The target was bacterial oligoribonuclease.

Target sequence: MQSADNLIWIDLEMTGLDVDSCKIIEIAAIITDKDLNIIAEAEPIAIHQSDEILNSMNEWCIKVHCETGLTQRVKDSKISTEAAEQQILEFIRKFVPYQSSPLCGNSIWQDRRFLAKYMPKIDEYCHYRMLDVTTLKLLNQYWGDGKGFEKKNTHKALDDIRESIAELKFYRQKLLSI

Starting minibinder sequence: GKLTLEEYKDIVREAFEEAGLRASEFVILYMALNLEHYRDKGYSDADIQIGADDLVEMYEEAQQ

Structure prediction before any mutation:
């Protein structure tokens, strides 16, 4: 089941973008092979946070997370950040050897900052390099026509990951001779 | 409303100017694309401003 060629895709939902003051409220993960075929998806985990922390989000974040149902899942969750880390790490270990895969996603460096602070075991398990689909968006500006991939923006973590994978497939076809 | 890529670039340029720093068009574009991604995920204009300031701070630290 493990392969050194498998890729770890992670998406976090957070209370905001400031790693010093914000918290992780949801984590999702998908494993693909090197050709970007989905091998497995972990059930997204809502992570409990206090009402005080949830109310510190700006109005737009509050609205979006309420509309998707994430806020209520966070309130109802009994899963701590550390317990969520352990469950996702257990899932990842089934498919990917220690430090074999870069961390994959869009603008994934920001997710990695949160992982380094709050889920350091996942951070360490990933290779230090990242596969950032946003780099391909950059190359599309320089080498392509700048017309990017159309995202559906459902604001759900698994859908966001599936969209990142699809976007990388789009750039593979558009920008590479393969 | 939804911002254009040039508007995201202007946000980044203003953050660099406020910090007294200069950046190449490559850096400005790359940072703008990162901000666009988080705006698309539903983060607010205020979070985007914090994100821009944070990216510039990280850039400055990396130059040292």
């Amino acid at each position: 089941m493990q392969s050194a060629d498998n890729l770890i895709w992670i998406d976090l939902e957070m209370t905001g973008l400031d790693v010093d003051s914000c918290k992780i409220i949801e984590i999702a993960a998908i494993i693909t092979d090197k050709d970007l075929n989905i091998i497995a998806e972990a059930e997204p985990i809502a992570i409990h946070q206090s009402d005080e922390i949830l109310n510190s989000m700006n109005e737009w974040c509050i609205k979006v997370h309420c509309e998707t149902g994430l806020t209520q899942r966070v309130k109802d969750s009994k899963i701590s950040t550390e317990a969520a880390e352990q469950q996702i790490l257990e899932f990842i270990r089934k498919f990917v050897p220690y430090q074999s895969s870069p961390l994959c996603g869009n603008s994934i460096w920001q997710d990695r900052r949160f992982l380094a602070k709050y889920m350091p075991k996942i951070d360490e398990y990933c290779h230090y390099r990242m596969l950032d689909v946003t780099t391909l968006k950059l190359l599309n500006q320089y080498w392509g026509d700048g017309k990017g991939f159309e995202k559906k923006n459902t604001h759900k973590a698994l859908d966001d990951i599936r969209e990142s994978i699809a976007e990388l497939k789009f750039y593979r076809q558009k920008l590479l001779s393969i | 409303g939804k911002l254009t890529l040039e508007e995201y670039k202007d946000i980044v340029r203003e953050a660099f100017e406020e910090a007294g720093l200069r950046a190449s068009e490559f850096v400005i574009l790359y940072m703008a694309l990162n901000l666009e991604h988080y705006r698309d995920k539903g983060y607010s204009d205020a979070d985007i401003q914090i994100g821009a300031d944070d990216l510039v701070e990280m850039y400055e630290e990396a130059q040292q």

All structures and effects described here were computed, with each outcome judged at a predicted interface rather than measured.

## Trial 1

Y43→H, in the loop between the binder's second and third helices, was expected to hurt. Neither the starting design nor the variant could be placed reliably on the target, so no contact explained the cost of a smaller, more polar ring. The starting design remained the parent sequence, on which the next changes were made.

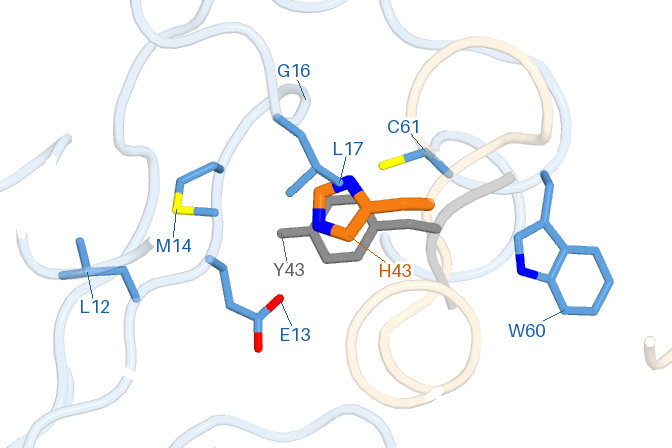
Y43→H is shown with target L12, E13, M14, G16, L17, W60 and C61, with the old side chain gray, the new one orange and the target's residues blue. Each close-up shows one of several predicted models, with close polar atoms joined by dashes; the discussion ignores those that don't recur across predictions.

## Trial 2

The pair E25→D/D54→F was expected to make little difference. It shortened an acid in binder helix 2 and replaced one in helix 3 with an aromatic ring, but the binder's position remained uncertain. Neither change was kept.

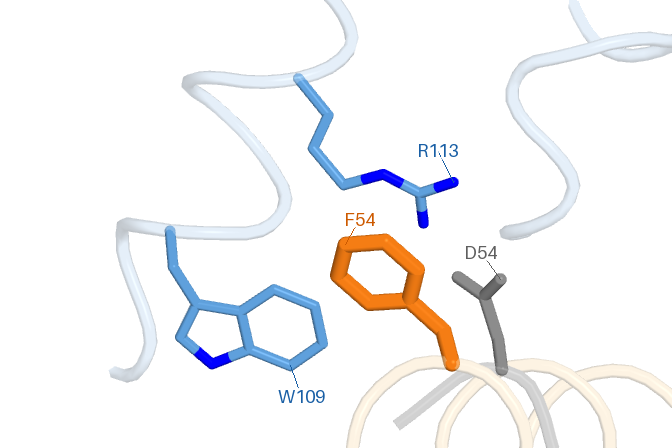
D54→F is shown with target W109 and R113.

## Trial 3

Together, Y30→H/N34→M/K41→Y/S44→Q were expected to hurt, and they were dropped. They altered hydrogen-bonding groups along helix 2 and the following loop and removed a positive charge. With no dependable model of either complex, the loss could not be traced to any one of them.

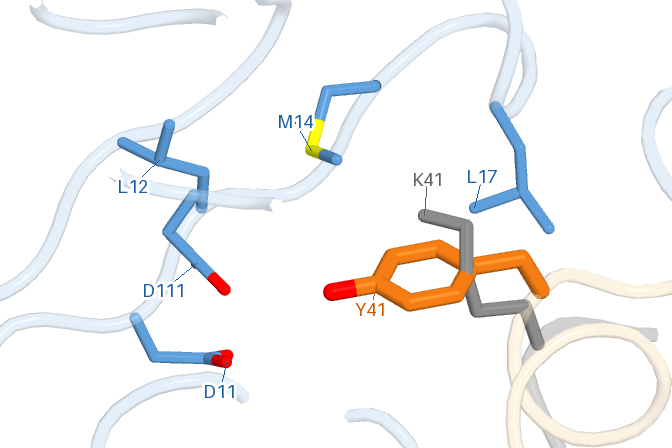
K41→Y appears with target D11, L12, M14, L17 and D111, with the old binder laid onto the new pose.

## Trial 4

F26→A, in helix 2, was expected neither to help nor to hurt. The binding mode was unresolved with or without the ring, although the result suggested that phenylalanine contributed little in this background. The parent sequence stayed as it was.

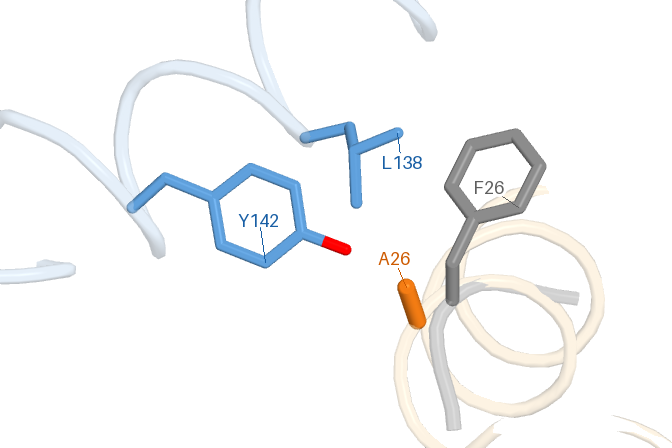
F26→A is drawn with target L138 and Y142.

## Trial 5

No real effect was expected from N34→S/D54→N, which was not carried forward. Both changes were mild, leaving small polar side chains in helices 2 and 3, and the binder still had no well-defined place on the target.

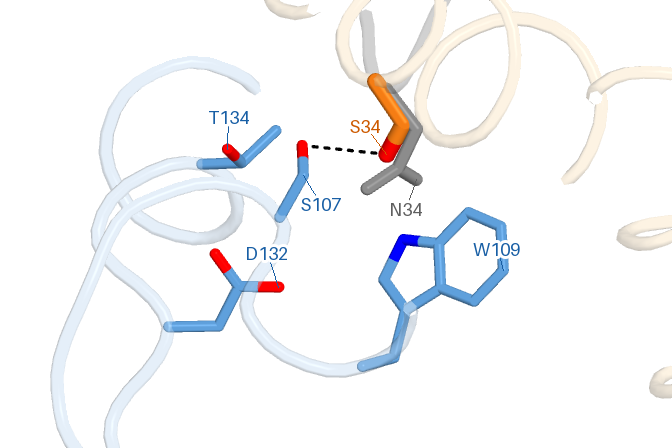
N34→S is shown with target S107, W109, D132 and T134.

## Trial 6

E25→K/L33→K/H37→R/D47→L was expected to hurt and was discarded. The set made helix 2 considerably more positive, cost it a hydrophobic side chain and removed an acid from helix 3. Either charge or lost packing might have mattered, but the models were too uncertain to say.

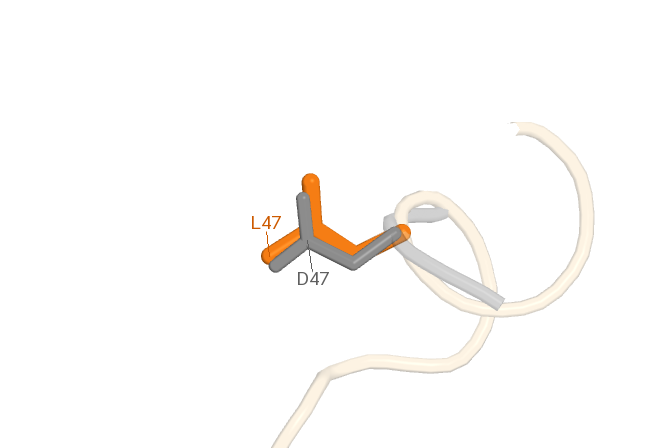
D47→L is shown with the old binder superposed on the new pose and no target residue near enough to draw.

## Trial 7

The combination L5→Y/E25→V/R39→E/Y43→V was expected to hurt, leaving the parent sequence unchanged. There were no trustworthy contacts to compare. Losing binder Y43 had been unfavorable by itself in trial 1 and may have contributed again, though the charge reversal at position 39 and the other changes could not be excluded.

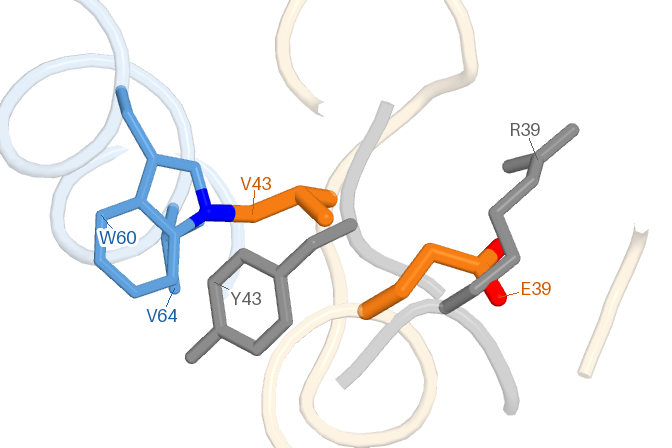
Y43→V and R39→E appear with target W60 and V64, with the old binder laid onto the new pose.

## Trial 8

With H37→N/I48→L, binding was expected to stay about the same. Asparagine preserved some of histidine's hydrogen-bonding capacity in helix 2, and leucine preserved the hydrophobic bulk in helix 3. The binder's orientation remained unsettled, and the pair was set aside.

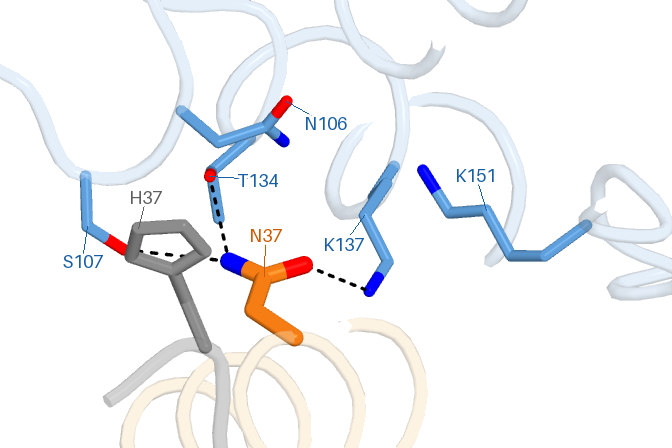
H37→N is drawn with target N106, S107, T134, K137 and K151.

## Trial 9

H37→N/Y38→T/R39→F/Y43→S was expected to hurt and was not kept. Again the complex was too uncertain to supply an explanation. Since H37→N had been part of a neutral pair, suspicion fell more on the other changes, which included replacing two binder tyrosines with small hydroxyl-bearing residues.

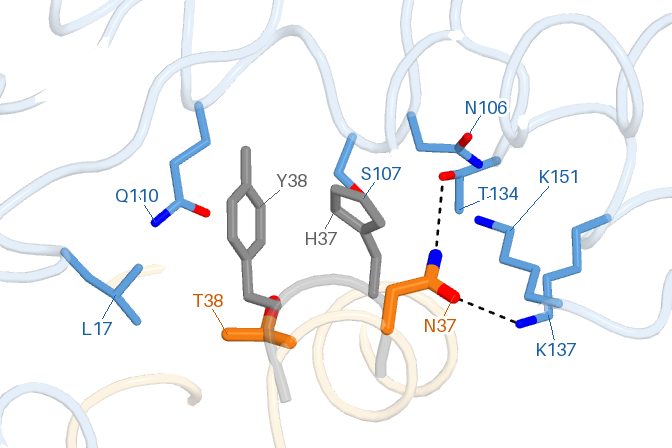
Y38→T and H37→N are shown with target L17, N106, S107, Q110, T134, K137 and K151.

## Trial 10

Made as a group, E36→Y/Y38→N/K41→L/D47→Y were expected to hurt, so the parent sequence stood. Charged residues in helices 2 and 3 gave way to more hydrophobic ones, while position 38 lost its ring. No reliable contacts were available, but binder Y38, K41 and D47 had each been replaced in an earlier unfavorable set.

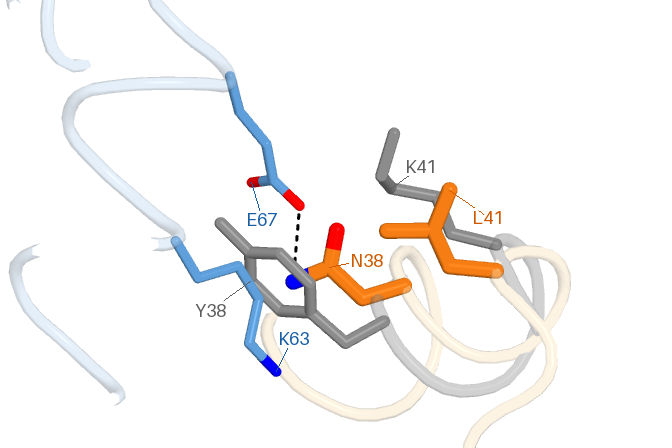
Y38→N and K41→L appear with target K63 and E67, with the old binder superposed on the new pose.

## Trial 11

N34→G/Y43→K was expected to hurt and was rejected. The binder again lacked a credible placement. Glycine may have destabilized helix 2, but every variant lacking binder Y43 had now fared worse, suggesting that histidine, valine, serine and lysine were all poor substitutes for its large ring.

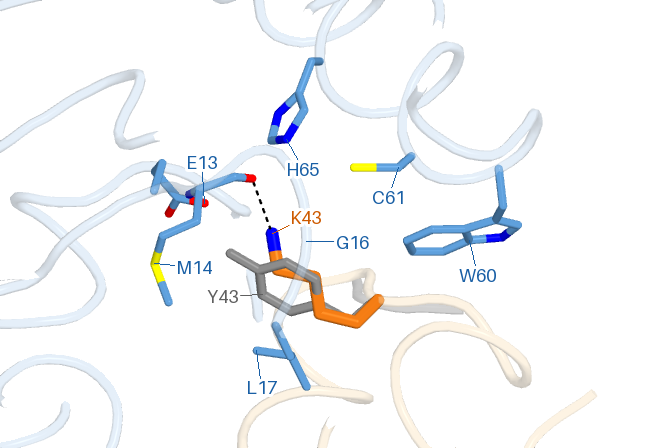
Y43→K is shown with target E13, M14, G16, L17, W60, C61 and H65.

## Trial 12

F26→M/D54→I was expected to help, and the variant became the parent sequence. For the first time the binder took up a well-defined position, with M26 in helix 2 lying against target L138 and Y142, and I54 in helix 3 against target D18.

A flexible methionine plausibly fitted that hydrophobic patch better than a rigid phenylalanine or a short alanine. Isoleucine is also better suited to a helix than aspartate. Neither change was tested alone, however, so the gain belonged to the pair.

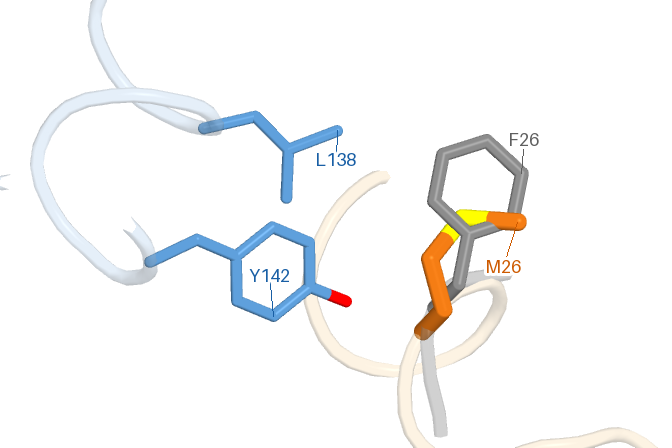
F26→M is drawn with target L138 and Y142.

## Trial 13

The neighboring changes L29→Y/Y30→V, in helix 2, were expected to hurt badly. In the parent sequence, L29 had rested against target L138, Q141 and Y142, while Y30 had hydrogen-bonded to target D132 and T135 and leaned on T134 and L138. The variant lost its defined placement altogether.

Valine could not supply tyrosine's hydroxyl or reach, and a ring at position 29 may have crowded the target helix. Either might have caused the loss, and both were discarded.

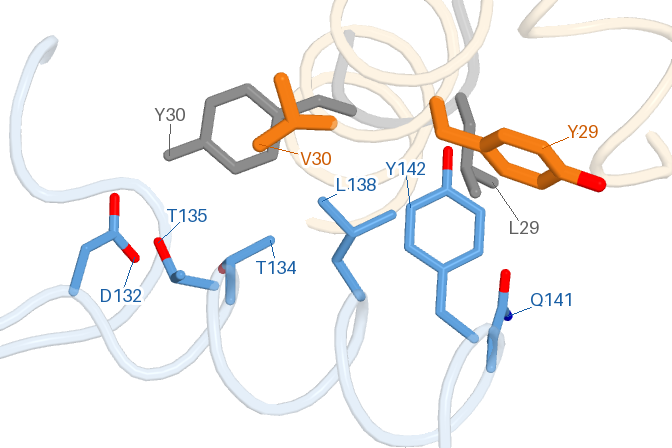
L29→Y and Y30→V are shown with target D132, T134, T135, L138, Q141 and Y142.

## Trial 14

L29→E/R39→H was expected to help, and both changes were carried forward. Binder E29 kept the leucine's contacts with target L138 and Q141 but gave up Y142. Farther along helix 2, R39 had only grazed target W60, and H39 made no consistent contact.

Glutamate's methylene groups could plausibly preserve some packing while its charged tip stayed solvated. Still, neither residue gained an interaction, so the contacts did not account for the improvement.

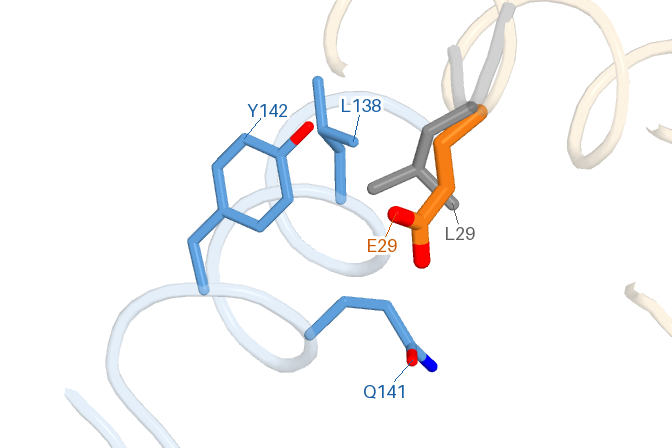
L29→E appears with target L138, Q141 and Y142.

## Trial 15

On its own, F16→L in helix 1 was expected to help, and it entered the parent sequence. Neither side chain engaged the target in any sustained way. The benefit was presumably indirect, perhaps through better packing among the binder's own helices.

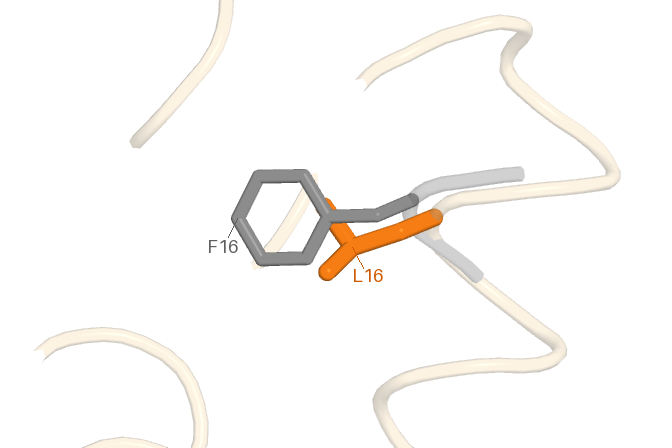
F16→L is shown with no target residue close enough to be drawn.

## Trial 16

Taken together, E25→D/A46→E/G51→L/M58→L were expected to help, and all were kept. In helix 3, G51 had scarcely reached target L17, whereas L51 settled against it, and L58 retained methionine's contacts with target W109 and R113. Binder D25 and E46 picked up glancing contacts with target Y142 and N58, respectively. Elsewhere, binder Y38 gained a hydrogen bond to target D111, while the backbone of binder G42 lost one to target W60.

Leucine at 51 offered an attractive explanation, since it added hydrophobic contact and favors a helix far more than glycine does, but no variant isolated it.

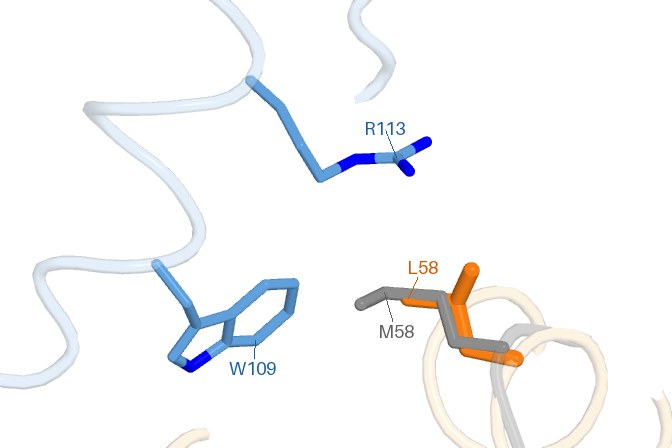
M58→L is drawn with target W109 and R113.

## Trial 17

K2→R/K41→I was expected to hurt severely and was dropped. Binder K41, at the end of helix 2, had formed salt bridges with target D11, E13 and D160. Isoleucine lost them, retaining only the backbone hydrogen bond to target H155. Binder R2 made fuller contact with target W60 than K2 had, and binder G42 regained its backbone hydrogen bond to that tryptophan, but these did not compensate.

The likeliest cause was the removal of a positive charge from a cluster of acids, although K41→I was not tested separately.

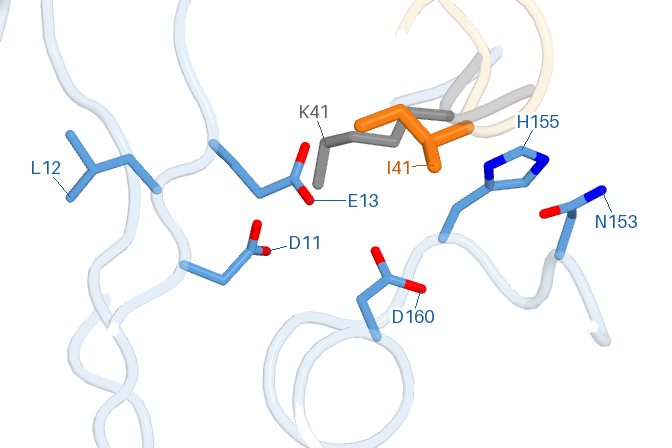
K41→I is shown with target D11, L12, E13, N153, H155 and D160.

## The final design

The best design was the one from trial 16, carrying F16→L/E25→D/F26→M/L29→E/R39→H/A46→E/G51→L/D54→I/M58→L. It was predicted to bind far better than the starting design, through a confidently modelled interface.

Final sequence: GKLTLEEYKDIVREALEEAGLRASDMVIEYMALNLEHYHDKGYSDEDIQILADILVELYEEAQQ

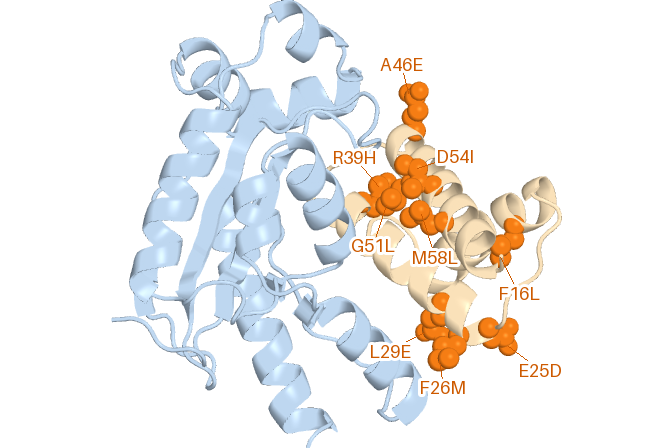
The whole final complex is shown with the target pale blue, the binder pale orange and the side chains that differ from the start as orange spheres.

## What the predictions favored

The predictions favored a positive side chain at binder position 41, where lysine met target D11, E13 and D160, with tyrosines on either side. Binder Y38 lay against target L17, S107 and Q110 and hydrogen-bonded to D111 and the S107 backbone. Binder Y43 contacted target G16, L17 and C61 and hydrogen-bonded to the M14 backbone. Nearby, the small polar S44 and D47 of the binder hydrogen-bonded to target N58. In hindsight, every unfavorable trial before trial 12 had replaced Y43 or D47, which fitted these roles without proving them.

The middle of helix 2 supplied further polar contacts: N34 hydrogen-bonded to target S107 and W109, H37 bonded to the target N106 backbone, and E36 formed a salt bridge with target K137. Polar substitutes at 34 and 37 had been tolerated, though only before the binder had a defined position.

Hydrophobic packing carried most of the remainder. Binder M26, Y30 and L33, along with E29, covered the target helix bearing K137, L138, Q141 and Y142, so position 29 could accept an acid. Helix 3 presented aliphatic side chains, with L51 on target L17, I54 on target D18, and L55 and L58 on target W109. Away from the interface, leucine was preferred to phenylalanine at binder position 16.

The changes to avoid, according to these predictions, were a hydrophobic residue in place of K41, a bulky ring at 29 combined with the loss of Y30, and replacement of Y43. Of these, only the warning about Y43 was supported by a change made alone.